Designing a nanobody against ABHD10

This site on the mitochondrial palmitoyl-protein thioesterase ABHD10 mixes greasy side chains with charged groups and exposed backbone. A binder must cover the nonpolar surface while replacing the hydrogen bonds that polar groups lose when water is displaced.

Target sequence: MLTSSYRDTPSFLESSGGDRIAYRHRRGDGPTILWLGGFLSDMNGSKIAAISSVAAARGWDFLCFDYFAHGETGGVFEEARVGRWRDNVLAVADSLTEGPVVAVGSSMGGHMLSLLIRERPGKVQAAGFIAPAADFATKLMLPSLSPEGQRQLETTGVYMMPGYERPVPLSQAFFDEATGHEVLNAPIAFDGPVRILHGMKDDIVPWQHGVRLLEAFSTPDAQIQLIKDGDHRLSRDQDLALLVQMVAELHGN

Starting nanobody: EVQLVESGGGLVQAGDSLRLSCTASGRTSSSRSMAWFRQAPGKEREFVSVISLSSGSTDYADSVRGRFSISADSAKNTVYLQMNSLKPEDTAVYYCAVDKLAFGGLTRPEGEYHHWGQGTQVTVSS

Backbone model:
Amino acid sequence: MLTSSYRDTPSFLESSGGDRIAYRHRRGDGPTILWLGGFLSDMNGSKIAAISSVAAARGWDFLCFDYFAHGETGGVFEEARVGRWRDNVLAVADSLTEGPVVAVGSSMGGHMLSLLIRERPGKVQAAGFIAPAADFATKLMLPSLSPEGQRQLETTGVYMMPGYERPVPLSQAFFDEATGHEVLNAPIAFDGPVRILHGMKDDIVPWQHGVRLLEAFSTPDAQIQLIKDGDHRLSRDQDLALLVQMVAELHGN
Amino acid sequence: EVQLVESGGGLVQAGDSLRLSCTASGRTSSSRSMAWFRQAPGKEREFVSVISLSSGSTDYADSVRGRFSISADSAKNTVYLQMNSLKPEDTAVYYCAVDKLAFGGLTRPEGEYHHWGQGTQVTVSS
């Protein structure tokens, strides 16, 4: 049974960049398992709950947080940038973890994990990815813009993406800034193990994009597991079992 | 590019059923969802139904929910709209459309779709 402890009032980190970052930290044995969430996610998802449960059972250190303009961190989404989210990751890793981490990134969190590896050599000892959206803004969002989305960007500078409680503003400035944070244009230097889970029914991030990320990593200790009927969320009981197995392997227990 | 051909329209009486088909050709591997829209005389084009080609998830406009059913046959690159209990208000030109989904919800406004068919007429007499 999942405990309510991972749902407690979050703690806050005052970053040097001015963001007040909400986080939840189950103290335990290292290395820390660092969770890197996806676009518009928060700390209340089933994947976080599954990892929190196994961390409690095994005494592992587990850390998750909300990016700027997400969840309990709050903020105005129009002010969000890929580099600002990267800075949130770096602040959390630098301030709230000791030694190398086992980092696990879901969707956009896979992009953030790749940035962490690049920006803090040696900080990540093992990397787990779920449906990773490396270069999501420039290689997934921008090429997929509809004719209306393209016209909005060209004429007003902002695409108001529908499908959420409020339209999500994606500006030309957001996309321009994102070009400075791409990770797939060159090999990603990394010596640790890489494990990727990706559903073949993923209609948000094509599974071939997960293979592209696998190919970009320099380590030969890299594997992808393709789940033929898996979707983007990978949140069925059998998917969560694979997730827990991957985390346990990467943690070394 | 993707090319879409609708078929199955016609003249029917209220209470009848009709099945529309939309067959896609070209580079269909980049298409993520297929939707049906309709446009009645003198009115704006409106959403009818959508299906994800990857997950099979579906959604419907409230005006047709429970009467219409969308399905796909990936082997034939074809999406179907089964229309039951037809009403005169369902009279319209029905269009299929595809998009290249990346982030965002399954159900999307008309302007978010990349490619459109030429439409098929459905007329429901009272």

All structures and binding outcomes here are computed predictions, with no measurements behind them. Numbering is sequential along each chain and follows no antibody scheme. Each step edits the reference, meaning the best nanobody so far.

How would you characterise the impact of Glu112Leu on the bound state?

Result: It is predicted to be destabilised. The edit replaces an acid in the binder's CDR3 loop with a hydrophobic side chain. Neither the start nor the variant can be placed reliably on the target, so contacts offer no explanation.

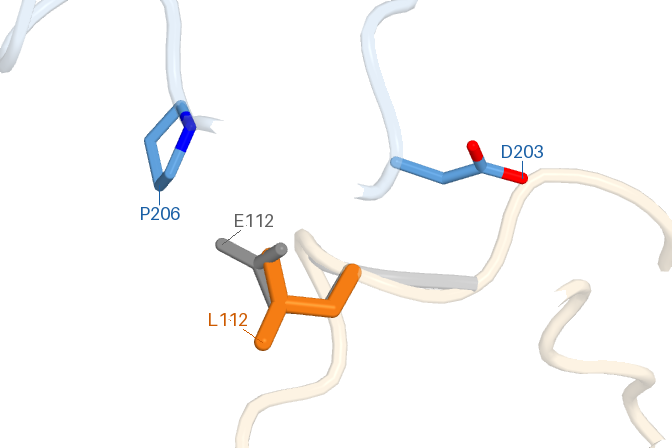
Glu112Leu near target Asp203 and Pro206, with the old binder laid onto the new pose, the old side chain gray, the new one orange and target residues blue. The close-ups each come from a single predicted structure, whose polar contacts are dashed; the text goes by what most predictions agree on, which may be fewer bonds.

Is the Gly104Pro + Gly105Gln + Pro109Thr variant a stronger binder than the reference?

Result: No, it is predicted to be weaker. These edits remove two flexible glycines from CDR3 and relocate a proline. The pose remains uncertain, and no single edit can be blamed.

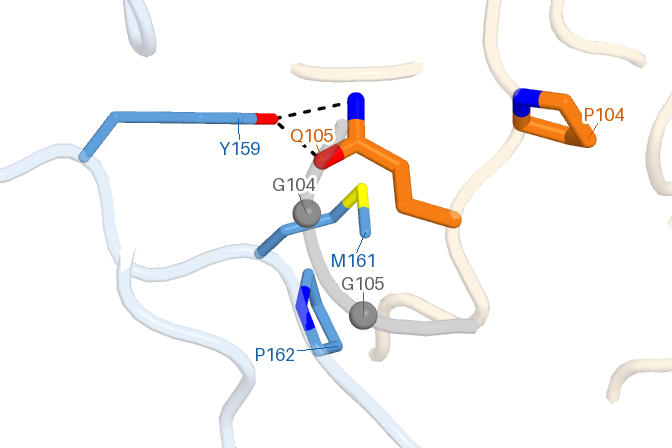
Gly105Gln and Gly104Pro near target Tyr159, Met161 and Pro162, with the old binder overlaid.

Should I prioritize Phe103Val + Gly111Asn + His114Trp when choosing binders to make?

Result: No, predicted binding falls. CDR3 loses an aromatic ring, gains an amide and takes on a bulky indole, still without settling into a dependable pose.

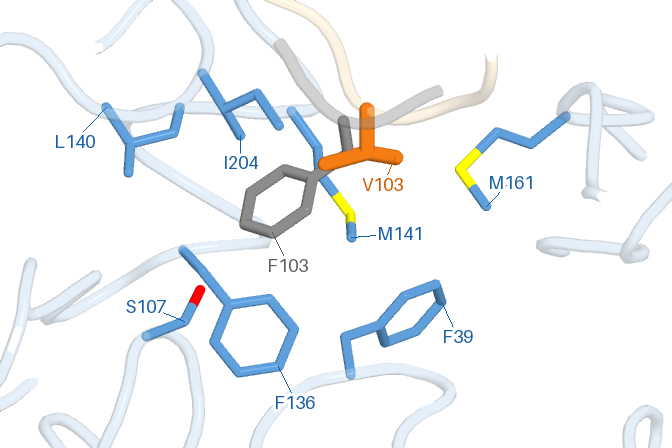
Phe103Val among target residues including Phe136, Leu140, Met141 and Ile204.

Does Gly104Pro alone reduce affinity for the target?

Result: Yes, modelled affinity drops. Proline may forbid a backbone shape that CDR3 needs here, though there is no trustworthy pose to check this against.

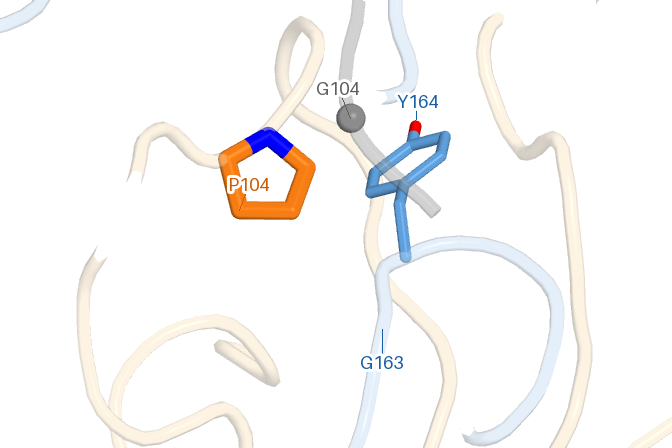
Gly104Pro near target Gly163 and Tyr164, with the old binder overlaid.

Quick sanity check on Ser55Thr + Lys100Arg + Glu112Ala: gain, loss, or wash?

Result: A predicted loss. CDR2 gains a methyl group, while CDR3 swaps one base for another and loses an acid. Placement is again too uncertain to interpret, and the start remains the reference.

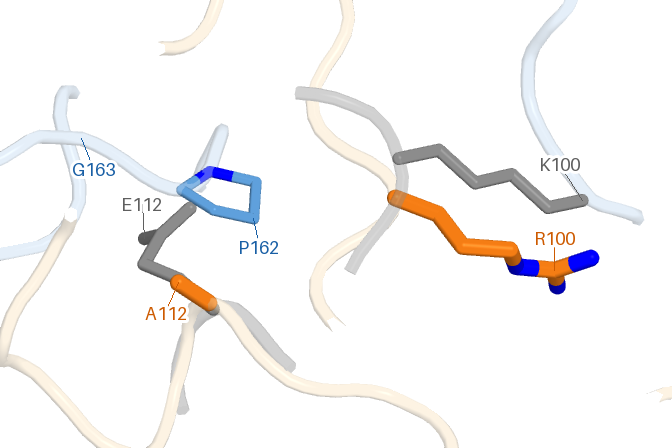
Glu112Ala and Lys100Arg near target Pro162 and Gly163, with the old binder overlaid.

What does Ser54Ala do to the bound state?

Result: It is predicted to be stabilised, and this variant becomes the reference. A well-defined pose appears, with Ala54 in CDR2 resting against target Asp203. Dropping the hydroxyl may spare the cost of burying a polar group without a well-placed partner.

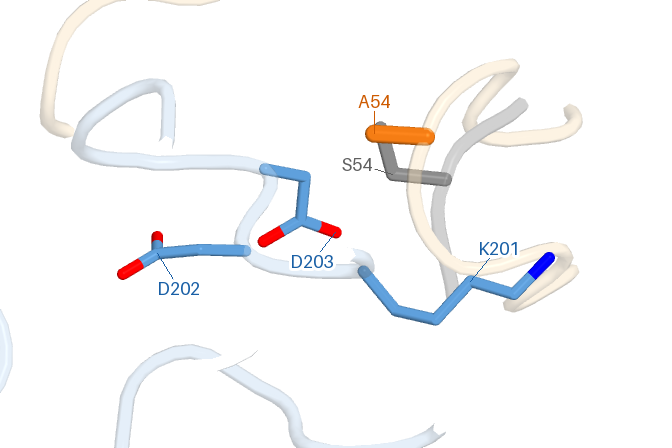
Ser54Ala beside target Lys201, Asp202 and Asp203.

Does the Ala102Phe variant bind more strongly than the reference?

Result: No, it is predicted to be far weaker. Ala102 in CDR3 only grazes target Ser144 and Ile204, and with phenylalanine the pose becomes unreliable. Light contact apparently does not mean there is room for a ring.

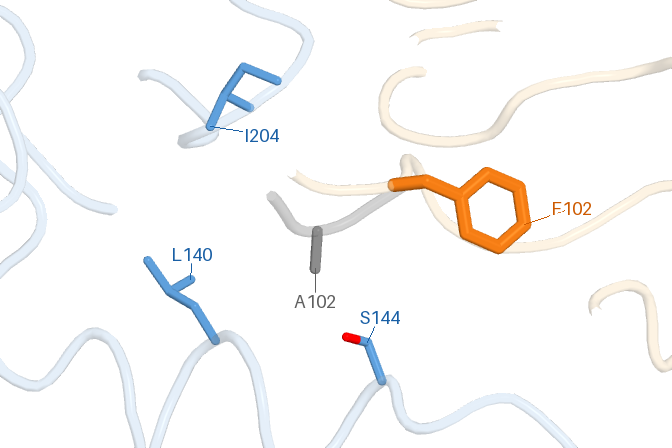
Ala102Phe laid onto the earlier pose, near target Leu140, Ser144 and Ile204.

Should I prioritize Glu112Asp?

Result: No, expected binding falls sharply. In the reference, the binder's Glu112 hydrogen-bonds to target Ser146 and Tyr159 and lies against Pro162. Aspartate keeps the charge, yet the defined pose is lost. Being one carbon shorter, it probably cannot reach the same partners.

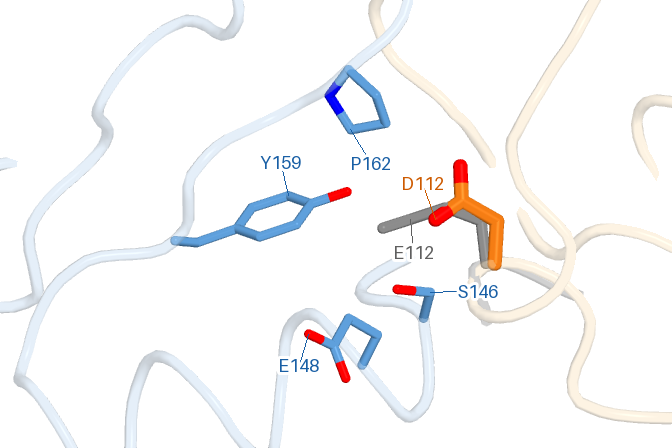
Glu112Asp laid onto the earlier pose, near target Ser146, Glu148, Tyr159 and Pro162.

Does Arg32Ser + Ser52Asp + Lys100Arg reduce affinity?

Result: Yes, predicted affinity drops greatly. In the reference, Arg32 in CDR1 hydrogen-bonds to the backbone of target Asp202, Ser52 in CDR2 hydrogen-bonds to target Asp203, and Lys100 in CDR3 leans on target Ser144. The variant has no clear placement. Repulsion between the new aspartate and target Asp203 is plausible, but this step does not isolate it.

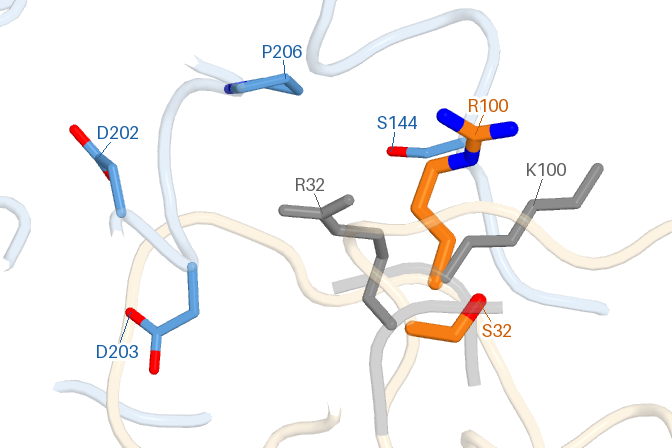
Lys100Arg and Arg32Ser laid onto the earlier pose, near target Ser144, Asp202, Asp203 and Pro206.

Quick check on Ser52Ala + Leu101Phe + Tyr113Ile: gain, loss, or wash?

Result: A large predicted loss, with no reliable pose. Alanine cannot make the hydrogen bond from binder Ser52 to target Asp203. In the reference CDR3, Leu101 just brushes target Asp203 and Ile204, and Tyr113 skims target Pro147. The missing hydroxyl, the altered shapes or both could be responsible.

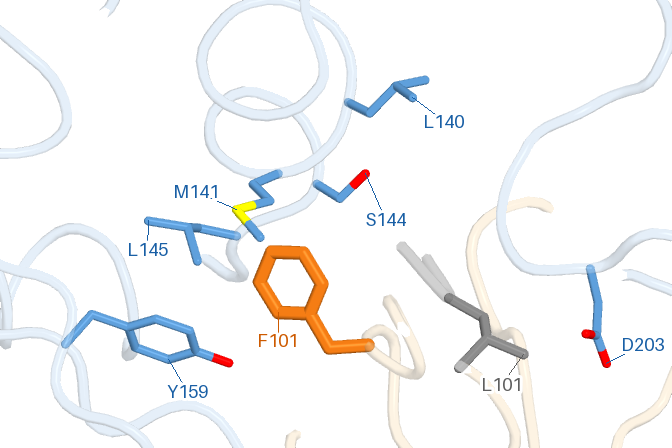
Leu101Phe among target residues including Leu140, Ser144, Tyr159 and Asp203.

How does Ser55Glu + Gly105Asn + His114Trp affect the bound state?

Result: It is predicted to be greatly destabilised. In the reference, binder Ser55 hydrogen-bonds to target Asp203, and binder Gly105 shares a backbone hydrogen bond with target Gly163. Binder His114 hydrogen-bonds to the backbone of target Leu145 and sits against Ser146 and Pro147. The variant cannot be placed with confidence, perhaps because it brings two acids together and crowds snug contacts.

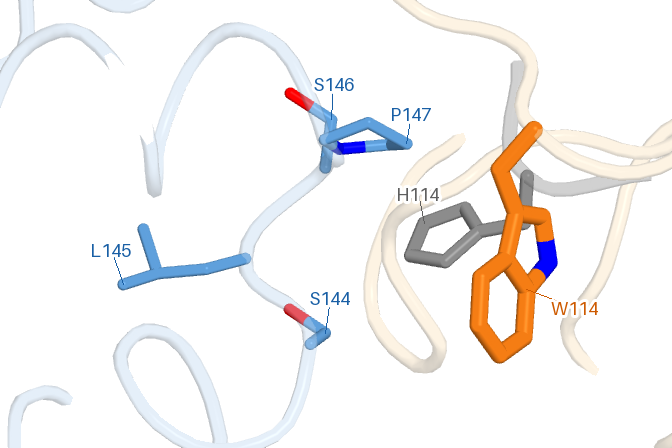
His114Trp laid onto the earlier pose, near target Ser144, Leu145, Ser146 and Pro147.

Is the Ser31Ile variant a stronger binder than the reference?

Result: Yes, it is predicted to be stronger, and the edit is kept. Neither side chain at this CDR1 position makes a lasting target contact. Elsewhere, binder His114 gains a hydrogen bond to the backbone of target Ser144. Binder Ser55 and Lys100 lose their packing against target Lys201 and Ser144 respectively, and binder Gly105 loses its backbone bond to target Gly163. These shifts do not readily explain the gain.

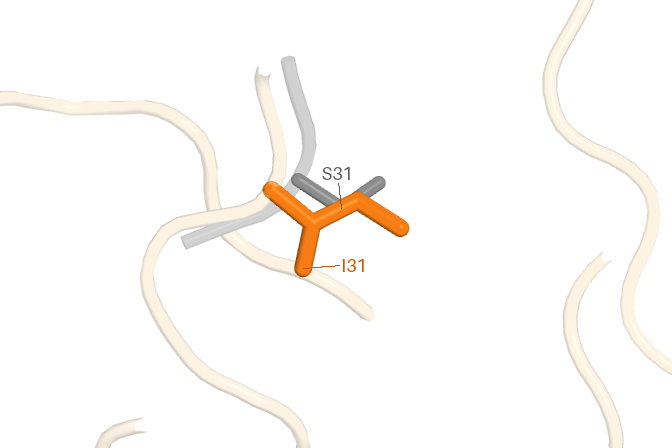
Ser31Ile, with no target residue close enough to draw.

Should Gly105Pro be a priority among binders to make?

Result: Yes, predicted binding rises, and the edit joins the reference. Gly105 in CDR3 now barely reaches target Gly163, whereas proline nestles against both Gly163 and Tyr164, although binder Phe103 loses its packing against target Phe136. The ring may help by adding nonpolar contact and stiffening the loop. The same substitution at binder position 104 fares worse in the starting design, so the benefit seems to depend on position or context.

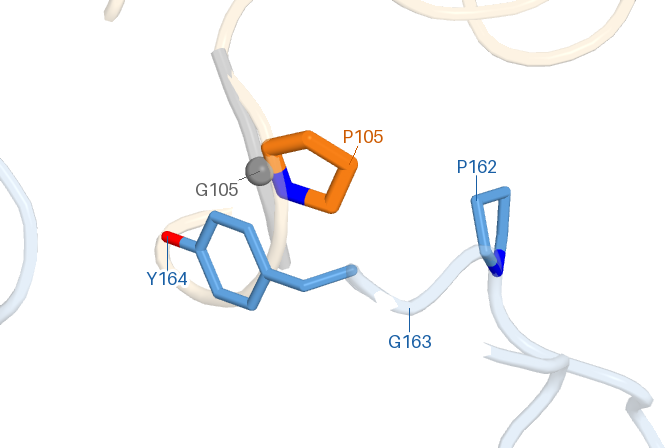
Gly105Pro beside target Pro162, Gly163 and Tyr164.

Does Ser57Arg + Asp99Asn + Leu101Val reduce affinity?

Result: No, it raises predicted affinity, and all three edits are kept. Ser57 in CDR2 has no stable partner, while arginine forms a salt bridge with target Asp203. In CDR3, position 99 makes no steady contact either way, and valine meets target Ser146 where leucine, in this reference, meets Ser144 and Tyr159.

Binder Ser52, Ser55 and Ala102 gain packing against target Asp203, Lys201 and Leu140 respectively, while binder Ala54 and Phe103 lose it against target Lys201 and Met161. The salt bridge is an attractive explanation, but the edits are not tested separately.

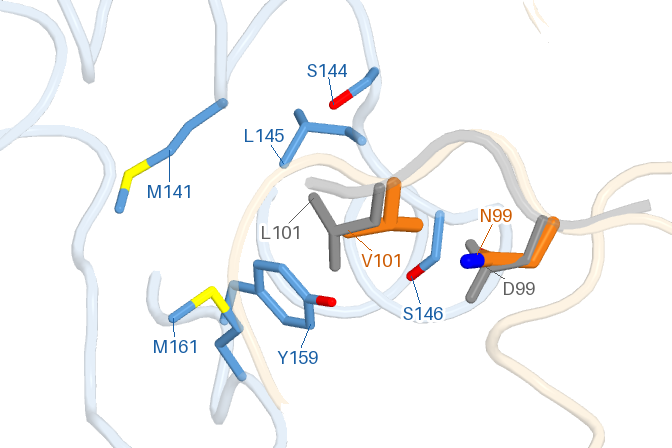
Leu101Val and Asp99Asn with target residues including Ser144, Ser146 and Tyr159.

The best design overall carries Ser31Ile + Ser54Ala + Ser57Arg + Asp99Asn + Leu101Val + Gly105Pro. It has a confidently modelled interface and is predicted to bind far better than the start.

Final sequence: EVQLVESGGGLVQAGDSLRLSCTASGRTSSIRSMAWFRQAPGKEREFVSVISLASGRTDYADSVRGRFSISADSAKNTVYLQMNSLKPEDTAVYYCAVNKVAFGPLTRPEGEYHHWGQGTQVTVSS

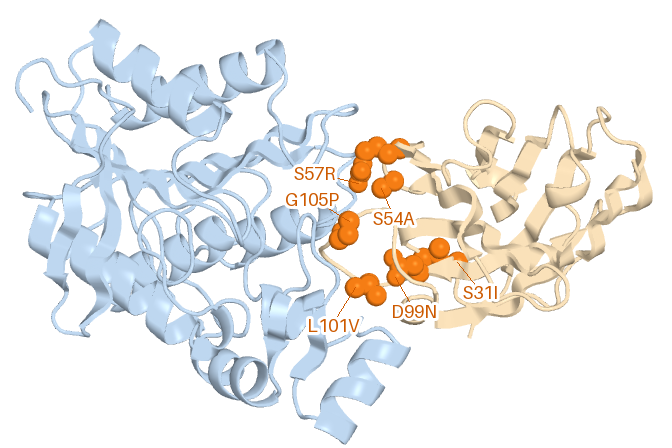
The whole final complex, with the target pale blue, the binder pale orange and side chains that differ from the start as orange spheres.

What does this target want from a binder?

Around target Asp203, the predictions favor small side chains, hydrogen-bond donors and positive charge: binder Ser52, Ala54, Ser55 and Arg57. Nearby, binder Arg32 hydrogen-bonds to the backbone of target Ile204 in the final model.

In CDR3, they favor a small Ala102 beside an aromatic Phe103, which in the final model covers target Phe136, Leu140, Met141 and Ile204. Binder Gly104 and Pro105 fit the target loop from Pro162 to Tyr164. Binder Glu112 supplies the reach to target Ser146 and Tyr159, and binder His114 hydrogen-bonds to the target backbone at Ser144 and Leu145.

The predictions argue against a bulky ring at binder position 102, proline at 104, and a shorter or nonpolar side chain at 112. Acids at 52 or 55 and tryptophan at 114 also look unfavorable, though that evidence comes only from combined edits.